# Reworking a minibinder against a PTS EIIB type-3 domain

The target is a PTS EIIB type-3 domain-containing protein from Bacillales, and the starting design is a helical minibinder of 83 residues. All structures and binding effects described here are computed, not measured in a laboratory.

Target sequence: MKNVIVVCEAGITTSLLVTKLEELAQQENEEYKIQSKNTEEGLDFIKEESVDAVLLVPQIHQKYAEYNEAANGKVLKISVIDYNNMNVFSIFEQLNEAL

Starting design: SPDEEAEEIVDEVIEEIKDLGSMDVMMAAFGYLLKKYPSVKKYIRKKFRALANASARRQARKRLREEAKNNPGYLLKVLAANQ

Folding the sequences together gives this model.
């Protein structure tokens, strides 16, 4: 079981992204738990729980250094193109290669 | 060989869906092919990543053209900002 969070401020788009990423993981027979967290709860969650990766949506990229330090370098930035077009194949492959 | 035949089928499916621009169709085809041809899973992953990346780039270019059409100064502003 790989524990992953997606950090966002809020939005239906991120919820849909998480749903599609979990669907893709299931299709590949990979055991992933993927959750969204806002910036207020994301850092606290990383400090209190063991996470395997943190995905930052484009709106959160300016906080990369903060999240990278908290997650011991286990942070991936979701590109604007991938986020805007729901390119879960690219996002999942980057995630799977990092783990 | 069976793997080469499976890869040809994957390529044919991709040719049929590549112009639809639907991530949901791509995910459905991906799931079907992984279930049907698990022995070529790495090939399927590679081909669908390439397909999805090409589709995302095409949609990004389409969006830029629509922005330029709906805002006559937009393209000029984008070109100026990239200098």
């Amino acid at each position: 079981m790989k524990n992953v969070i997606v950090v966002c401020e809020a939005g239906i788009t991120t919820s849909l992204l998480v749903t599609k990423l979990e669907e893709l993981a299931q299709q590949e027979n990979e055991e992933y738990k993927i959750q969204s967290k806002n910036t207020e709860e994301g850092l606290d969650f990383i400090k209190e729980e063991s996470v395997d990766a943190v995905l930052l949506v484009p709106q959160i990229h300016q906080k990369y250094a903060e999240y990278n330090e908290a997650a011991n370098g286990k942070v991936l930035k979701i590109s604007v193109i991938d986020y805007n077009n729901m390119n879960v194949f690219s996002i999942f492959e980057q995630l799977n290669e990092a783990l | 060989s069976p793997d080469e035949e499976a890869e040809e089928i994957v390529d044919e499916v991709i040719e049929e869906i590549k112009d639809l621009g639907s991530m949901d169709v791509m995910m459905a085809a991906f799931g079907y092919l992984l279930k049907k041809y698990p022995s070529v899973k790495k090939y399927i992953r590679k081909k669908f990543r390439a397909l999805a990346n090409a589709s995302a780039r095409r949609q990004a270019r389409k969006r830029l053209r629509e922005e330029a059409k709906n805002n006559p100064g937009y393209l000029l502003k984008v070109l100026a900002a990239n200098q």

The binder meets the target with its second and third helices. Binder residues M23, M26, M27 and F30 on helix 2, with F48 and A52 on helix 3, gather around the target's F89. Helix 2 also lies along the target helix running through K20, L24, Q27 and E28, where binder D24 pairs with K20.

Helix 3 adds polar contacts. Its K41 and R45 reach target E28, R45 and R49 form salt bridges with target E93 and E97 respectively, and N53 hydrogen-bonds to target N87. Each round makes one replacement in the best design so far, called the reference.

## Round 1: R58K

R58K exchanges one positive side chain for another on binder helix 3, where the arginine has no lasting contact with the target. The variant's affinity is estimated to be close to that of the reference. Lysine also stays clear of the target, which probably explains the indifference, and R58 stays.

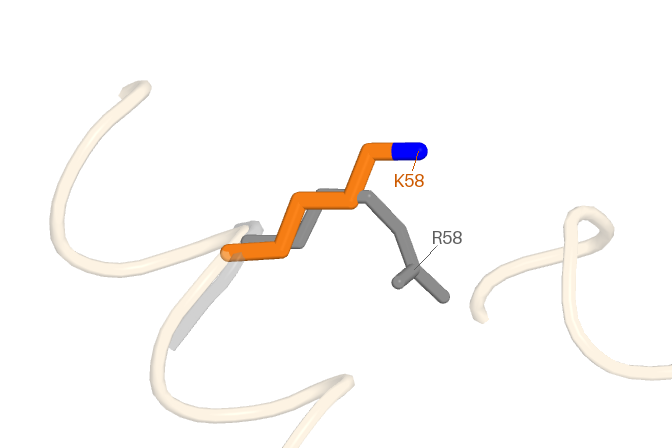
R58K, with the old side chain in gray and the new in orange; target residues, blue in these close-ups, are too distant to appear here. Dashes in these pictures mark polar contacts in a single prediction; the discussion ignores those that don't recur across predictions.

## Round 2: M27F

M27F puts a ring at the heart of helix 2's contact face. The methionine touches target K20, E23, L24, V88 and F89, while its backbone hydrogen-bonds to target Q27. The prediction classes this replacement as affinity-reducing. The variant cannot be placed reliably on the target, so its contacts are unknown. A broad, rigid ring may be too bulky for this site, and M27 stays.

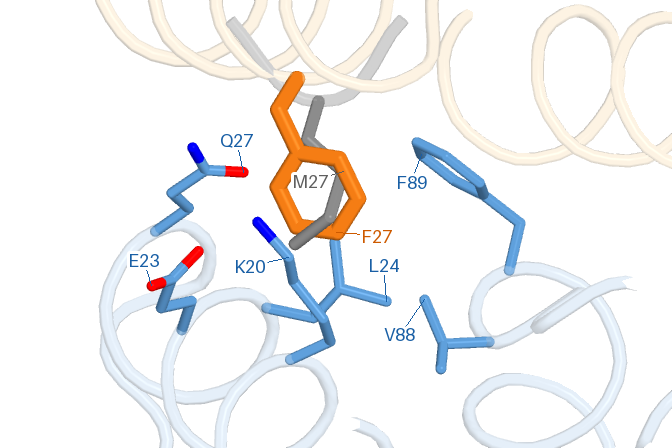
M27F, with target K20, E23, L24, Q27, V88 and F89.

## Round 3: F30L

F30L replaces a helix 2 ring that rests against target L24, Q27, E28 and F89. Introducing it is predicted to lower affinity sharply. No dependable bound arrangement emerges. Since leucine is also hydrophobic, the loss suggests that the ring's flat shape or reach matters more than greasiness alone. The reference is unchanged.

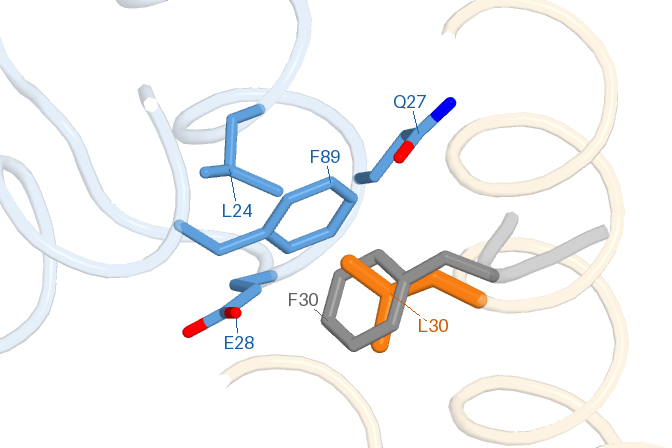
F30L, with target L24, Q27, E28 and F89.

## Round 4: D24P

D24P replaces the helix 2 aspartate that forms a salt bridge with target K20. Predicted engagement with the target fades badly, and the variant's position is uncertain. Proline removes the charge, lacks a backbone amide hydrogen and may distort the helix. This round cannot separate those explanations, and D24 is retained.

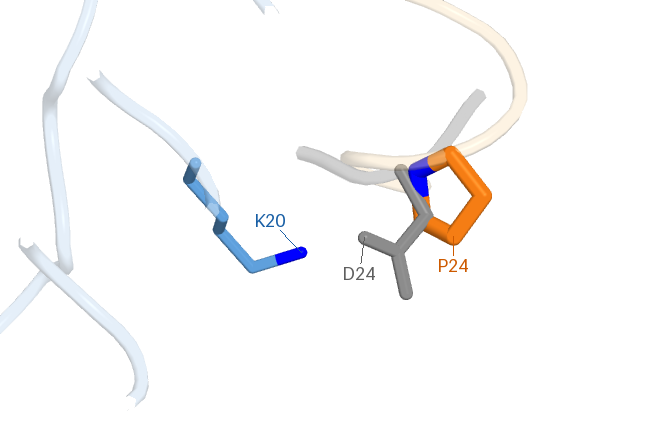
D24P, with target K20.

## Round 5: A60E

A60E lengthens a helix 3 residue that makes no consistent contact with the target. The variant's affinity is estimated to be higher than that of the reference. The glutamate lies against target I81 and hydrogen-bonds to target N85, apparently spanning a gap that alanine cannot. A60E is carried forward.

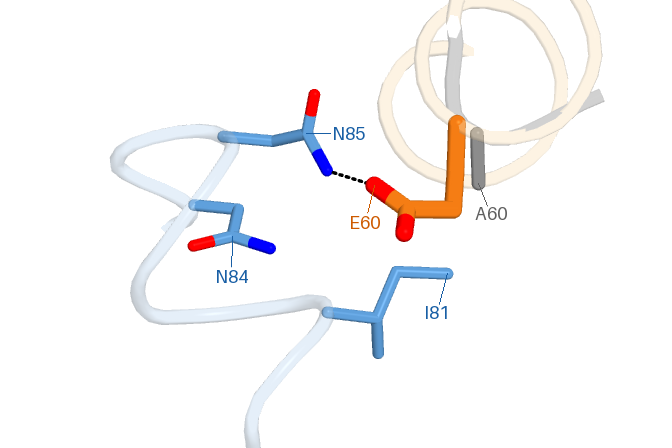
A60E, with target I81, N84 and N85.

## Round 6: R57F

R57F puts an aromatic ring in place of a helix 3 arginine that has no regular partner on the target. The replacement is predicted to be strongly affinity-reducing. The complex cannot be modelled with confidence, and no lost contact explains the result. A large hydrophobic ring near the interface may disturb how the helix settles. R57 stays.

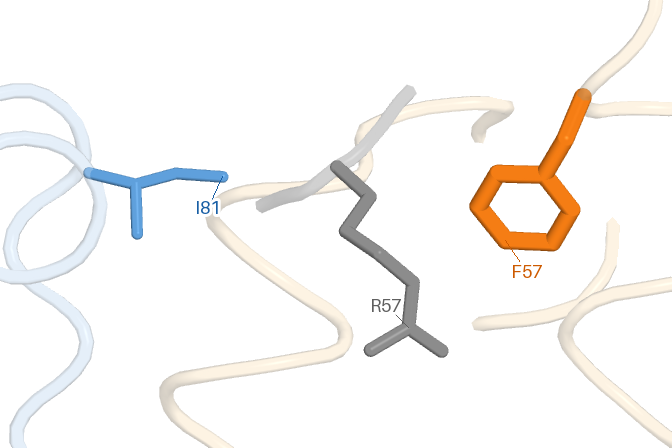
R57F, with the variant laid onto the earlier design's pose and target I81 drawn.

## Round 7: F30L

F30L returns, now in the binder carrying E60, where the phenylalanine still touches target L24, Q27, E28 and F89. Introducing it again greatly lowers the predicted affinity. Leucine keeps only the contact with target F89, and binder M27 loses touch with target V88. The ring seems to link F89 to the neighbouring target helix in a way leucine cannot, and the replacement is dropped.

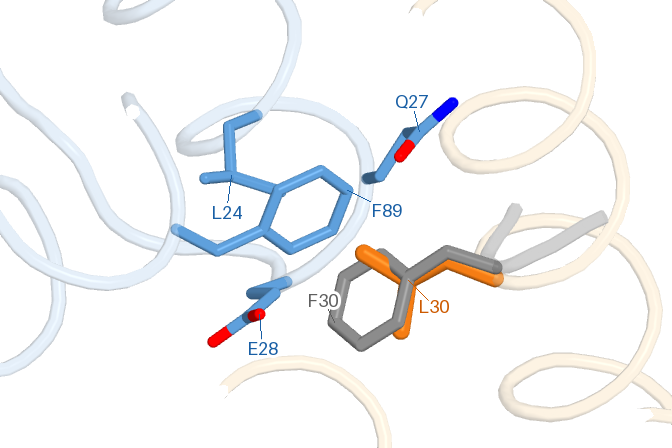
F30L, with target L24, Q27, E28 and F89.

## Round 8: R57A

R57A trims the same unpartnered helix 3 arginine to a methyl group. Engagement with the target is expected to remain steady. Alanine makes no lasting contact either. The arginine therefore looks dispensable, and the penalty for R57F probably comes from adding the ring. The reference keeps R57.

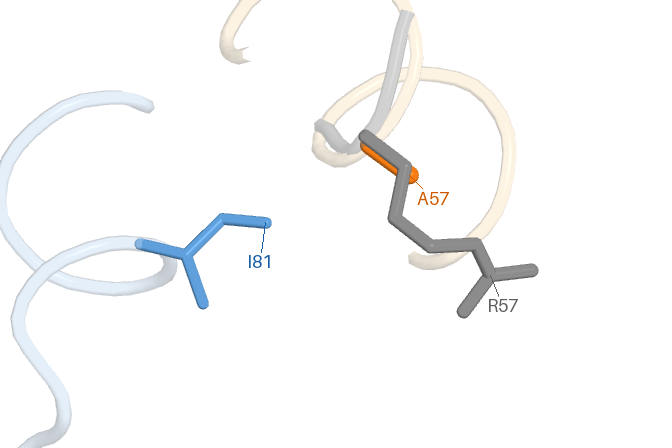
R57A, with target I81.

## Round 9: K77L

K77L removes a charge on binder helix 4, where the lysine lies away from the interface. The variant's affinity is estimated to exceed that of the reference. Leucine does not engage the target either, and binder K41 loses its hydrogen bond to the backbone of target E28, so the contacts do not explain the gain. Leucine may help the binder's own helices hold together, but that is conjecture. K77L joins A60E in the reference.

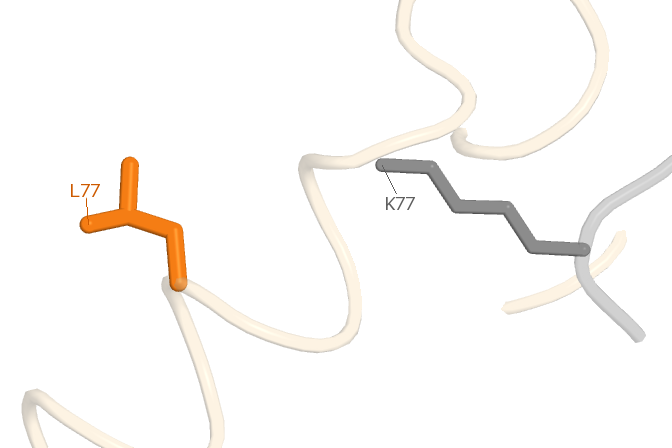
K77L, with the old binder laid onto the new pose and no target residue near enough to draw.

## Round 10: F30H

F30H substitutes an imidazole for the helix 2 phenyl ring, which in the current reference touches target L24, E28 and F89. The prediction classes it as affinity-enhancing. Histidine stays against target E28 and F89 and adds hydrogen bonds to target Q27 and E28, while binder L34 gains contact with Q27.

This site is hydrophobic on one side and polar on the other. Histidine plausibly suits both, keeping the flat ring that leucine lacks and offering nitrogens for hydrogen bonding. F30H is carried forward.

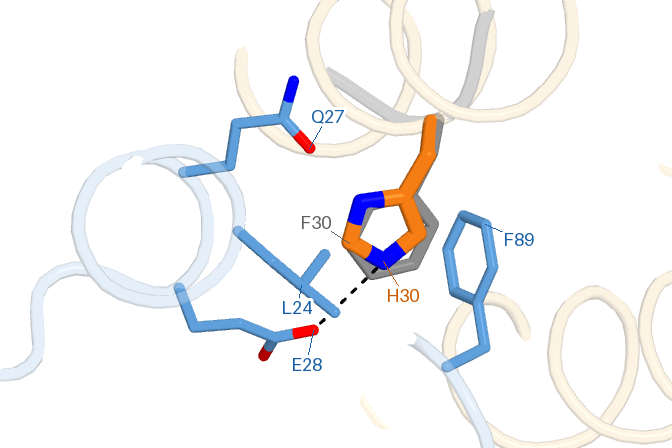
F30H, with target L24, Q27, E28 and F89.

## Round 11: R49V

R49V shortens a helix 3 arginine that now leans on target E93, without its original salt bridge to target E97. Introducing valine raises the predicted affinity. It touches both E93 and F89 on the target. Elsewhere, binder K41 gains packing against target E28 as binder R45 loses it, and binder A56 parts from target N87.

The likely benefit is a more complete hydrophobic surround for F89, at little cost in charge pairing. R49V enters the reference.

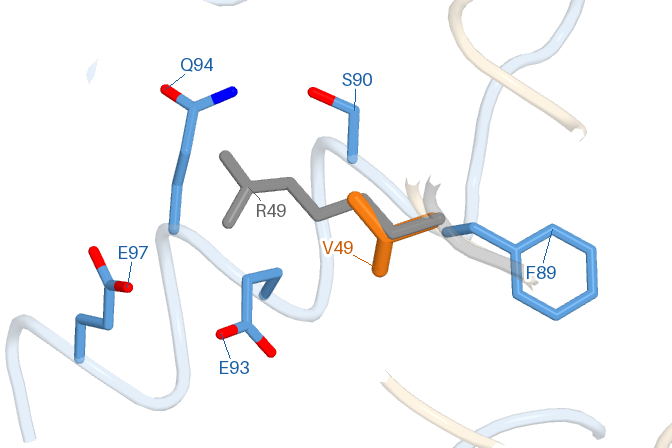
R49V, with target F89, S90, E93, Q94 and E97.

## Round 12: G31S

G31S adds a small polar side chain on helix 2, where glycine only grazes target Q27. Predicted engagement with the target holds steady. Serine makes fuller contact with Q27, but binder M23 loses touch with target N87. These small changes may offset each other, and G31 stays.

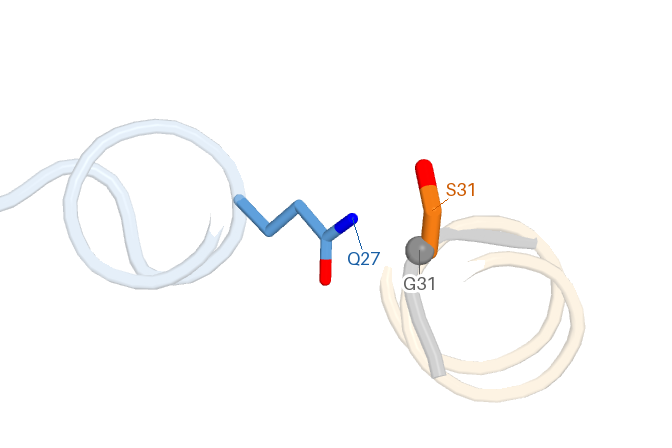
G31S, with target Q27.

## Round 13: L34W

L34W enlarges the helix 2 residue that sits against target Q27 and E28. The variant's affinity is estimated to be about that of the reference. Tryptophan rests on E28 and hydrogen-bonds to the backbone of Q27. The backbones of binder G31 and A56 gain hydrogen bonds to target Q27 and N85 respectively, but binder K41 loses both its packing and its hydrogen bond at target E28. The gains appear to balance the losses, and the reference is unchanged.

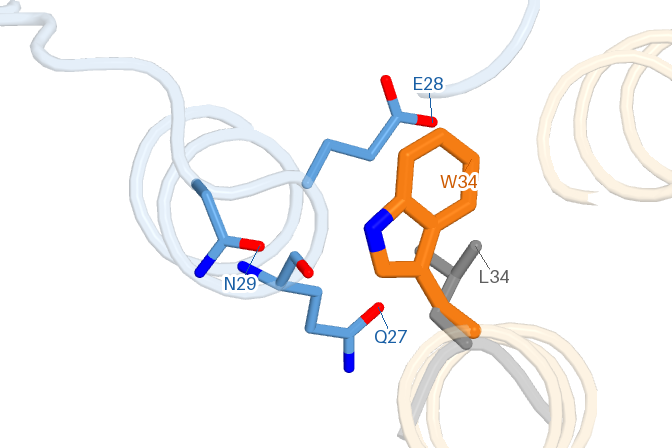
L34W, with target Q27, E28 and N29.

## Round 14: F48Y

F48Y adds a hydroxyl to the helix 3 ring that touches target F89. The replacement is predicted to be affinity-neutral. Tyrosine keeps that contact, and binder A56 regains target N87. The ring presumably does the work in either residue, since the hydroxyl finds no hydrogen-bond partner on the target. F48 stays.

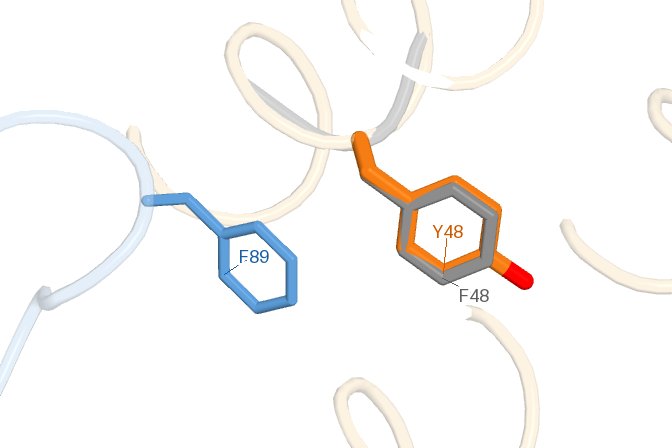
F48Y, with target F89.

## Round 15: M23L

M23L puts a branched side chain on helix 2, where methionine now touches target M86, N87 and F89. Introducing it leaves the predicted affinity about the same. Leucine contacts target K20 and M86, giving up N87 and F89. Binder A56 picks up target N87, and binder M27 loses target V88. This position seems to allow more than one way of packing. M23 is retained.

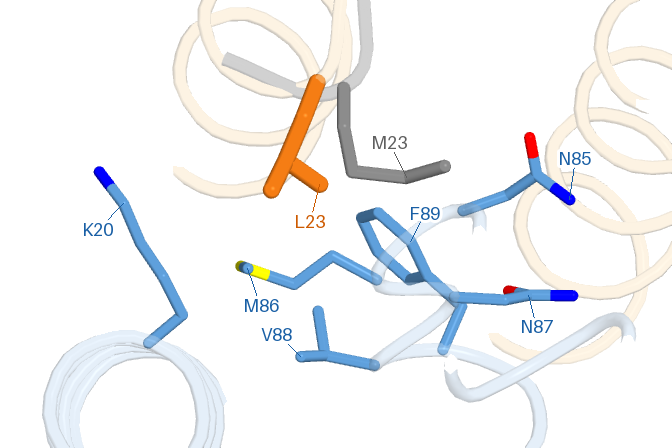
M23L, with target K20, N85, M86, N87, V88 and F89.

## Round 16: L34K

L34K places a positive charge where the binder's leucine meets target Q27 and E28. Engagement with the target is expected to change little. The lysine forms a salt bridge with E28, but binder K41 loses its packing and hydrogen bond there, and binder H30 loses target L24. With binder K41 and R45 already near that glutamate, another cation may simply compete for it. L34 stays.

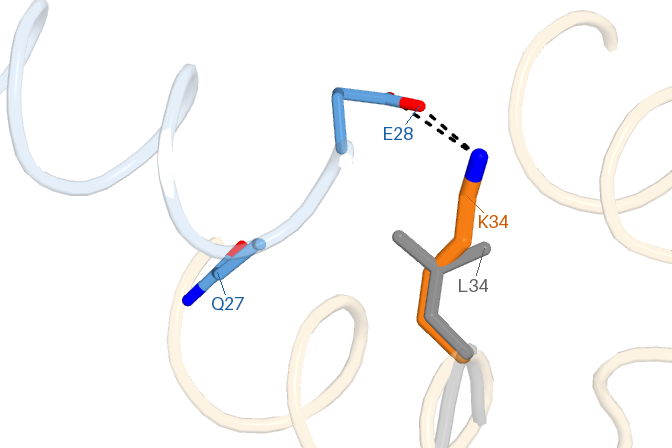
L34K, with target Q27 and E28.

## Round 17: M27I

M27I replaces the binder methionine nestled among target K20, E23, L24, V88 and F89. The variant's affinity is estimated to be close to that of the reference. Isoleucine keeps all those contacts except L24 and preserves the backbone hydrogen bond to target Q27, which also gains one from the backbone of binder G31. Together with M27F, this suggests room for an aliphatic side chain of similar volume but not for a phenyl ring. M27 is retained.

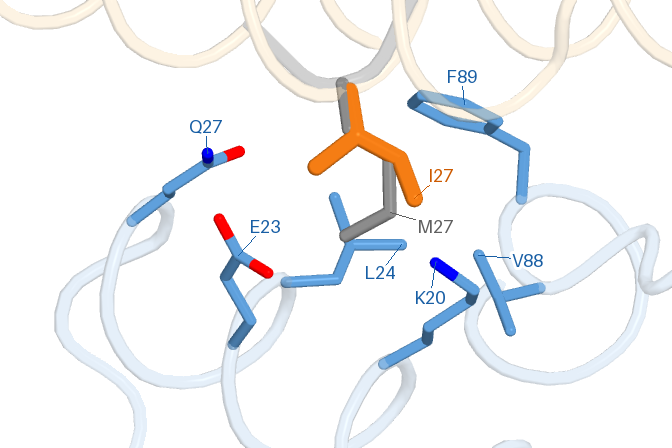
M27I, with target K20, E23, L24, Q27, V88 and F89.

## The resulting design

The best design is the reference established in round 11, carrying F30H, R49V, A60E and K77L. It is predicted to bind far better than the starting design, and its interface is modelled with confidence.

Final sequence: SPDEEAEEIVDEVIEEIKDLGSMDVMMAAHGYLLKKYPSVKKYIRKKFVALANASARRQERKRLREEAKNNPGYLLLVLAANQ

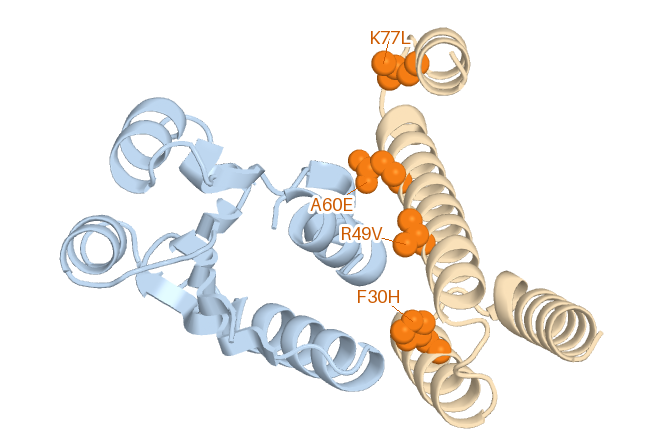
The whole final complex, with the target in pale blue, the binder in pale orange and the side chains changed by F30H, R49V, A60E and K77L as orange spheres.

## What this target wants from a binder

The predictions favor a largely hydrophobic collar around target F89, built from binder positions 23, 26, 27, 30, 48, 49 and 52. Methionine or leucine serves at 23, methionine or isoleucine at 27, and phenylalanine or tyrosine at 48. Compact valine is preferred to arginine at 49. Position 30 does best with a flat ring that can also hydrogen-bond to target Q27 and E28, as histidine does.

Around that collar, the favored design is polar. Binder D24 pairs with target K20, binder K41 and R45 with target E28, and R45 also with target E30, while binder N53 hydrogen-bonds to target N87. Glutamate at binder position 60 extends the interface to target I81, although its hydrogen bond to target N85 does not persist in the final model. Leucine at binder position 77 is favored for reasons the interface does not reveal.

The predictions argue against phenylalanine at binder position 27 and, more strongly, against leucine at 30, proline at 24 and phenylalanine at 57. New contacts from binder positions 31 and 34 bring no clear predicted gain and come with losses elsewhere, so each replacement is best judged across the whole interface.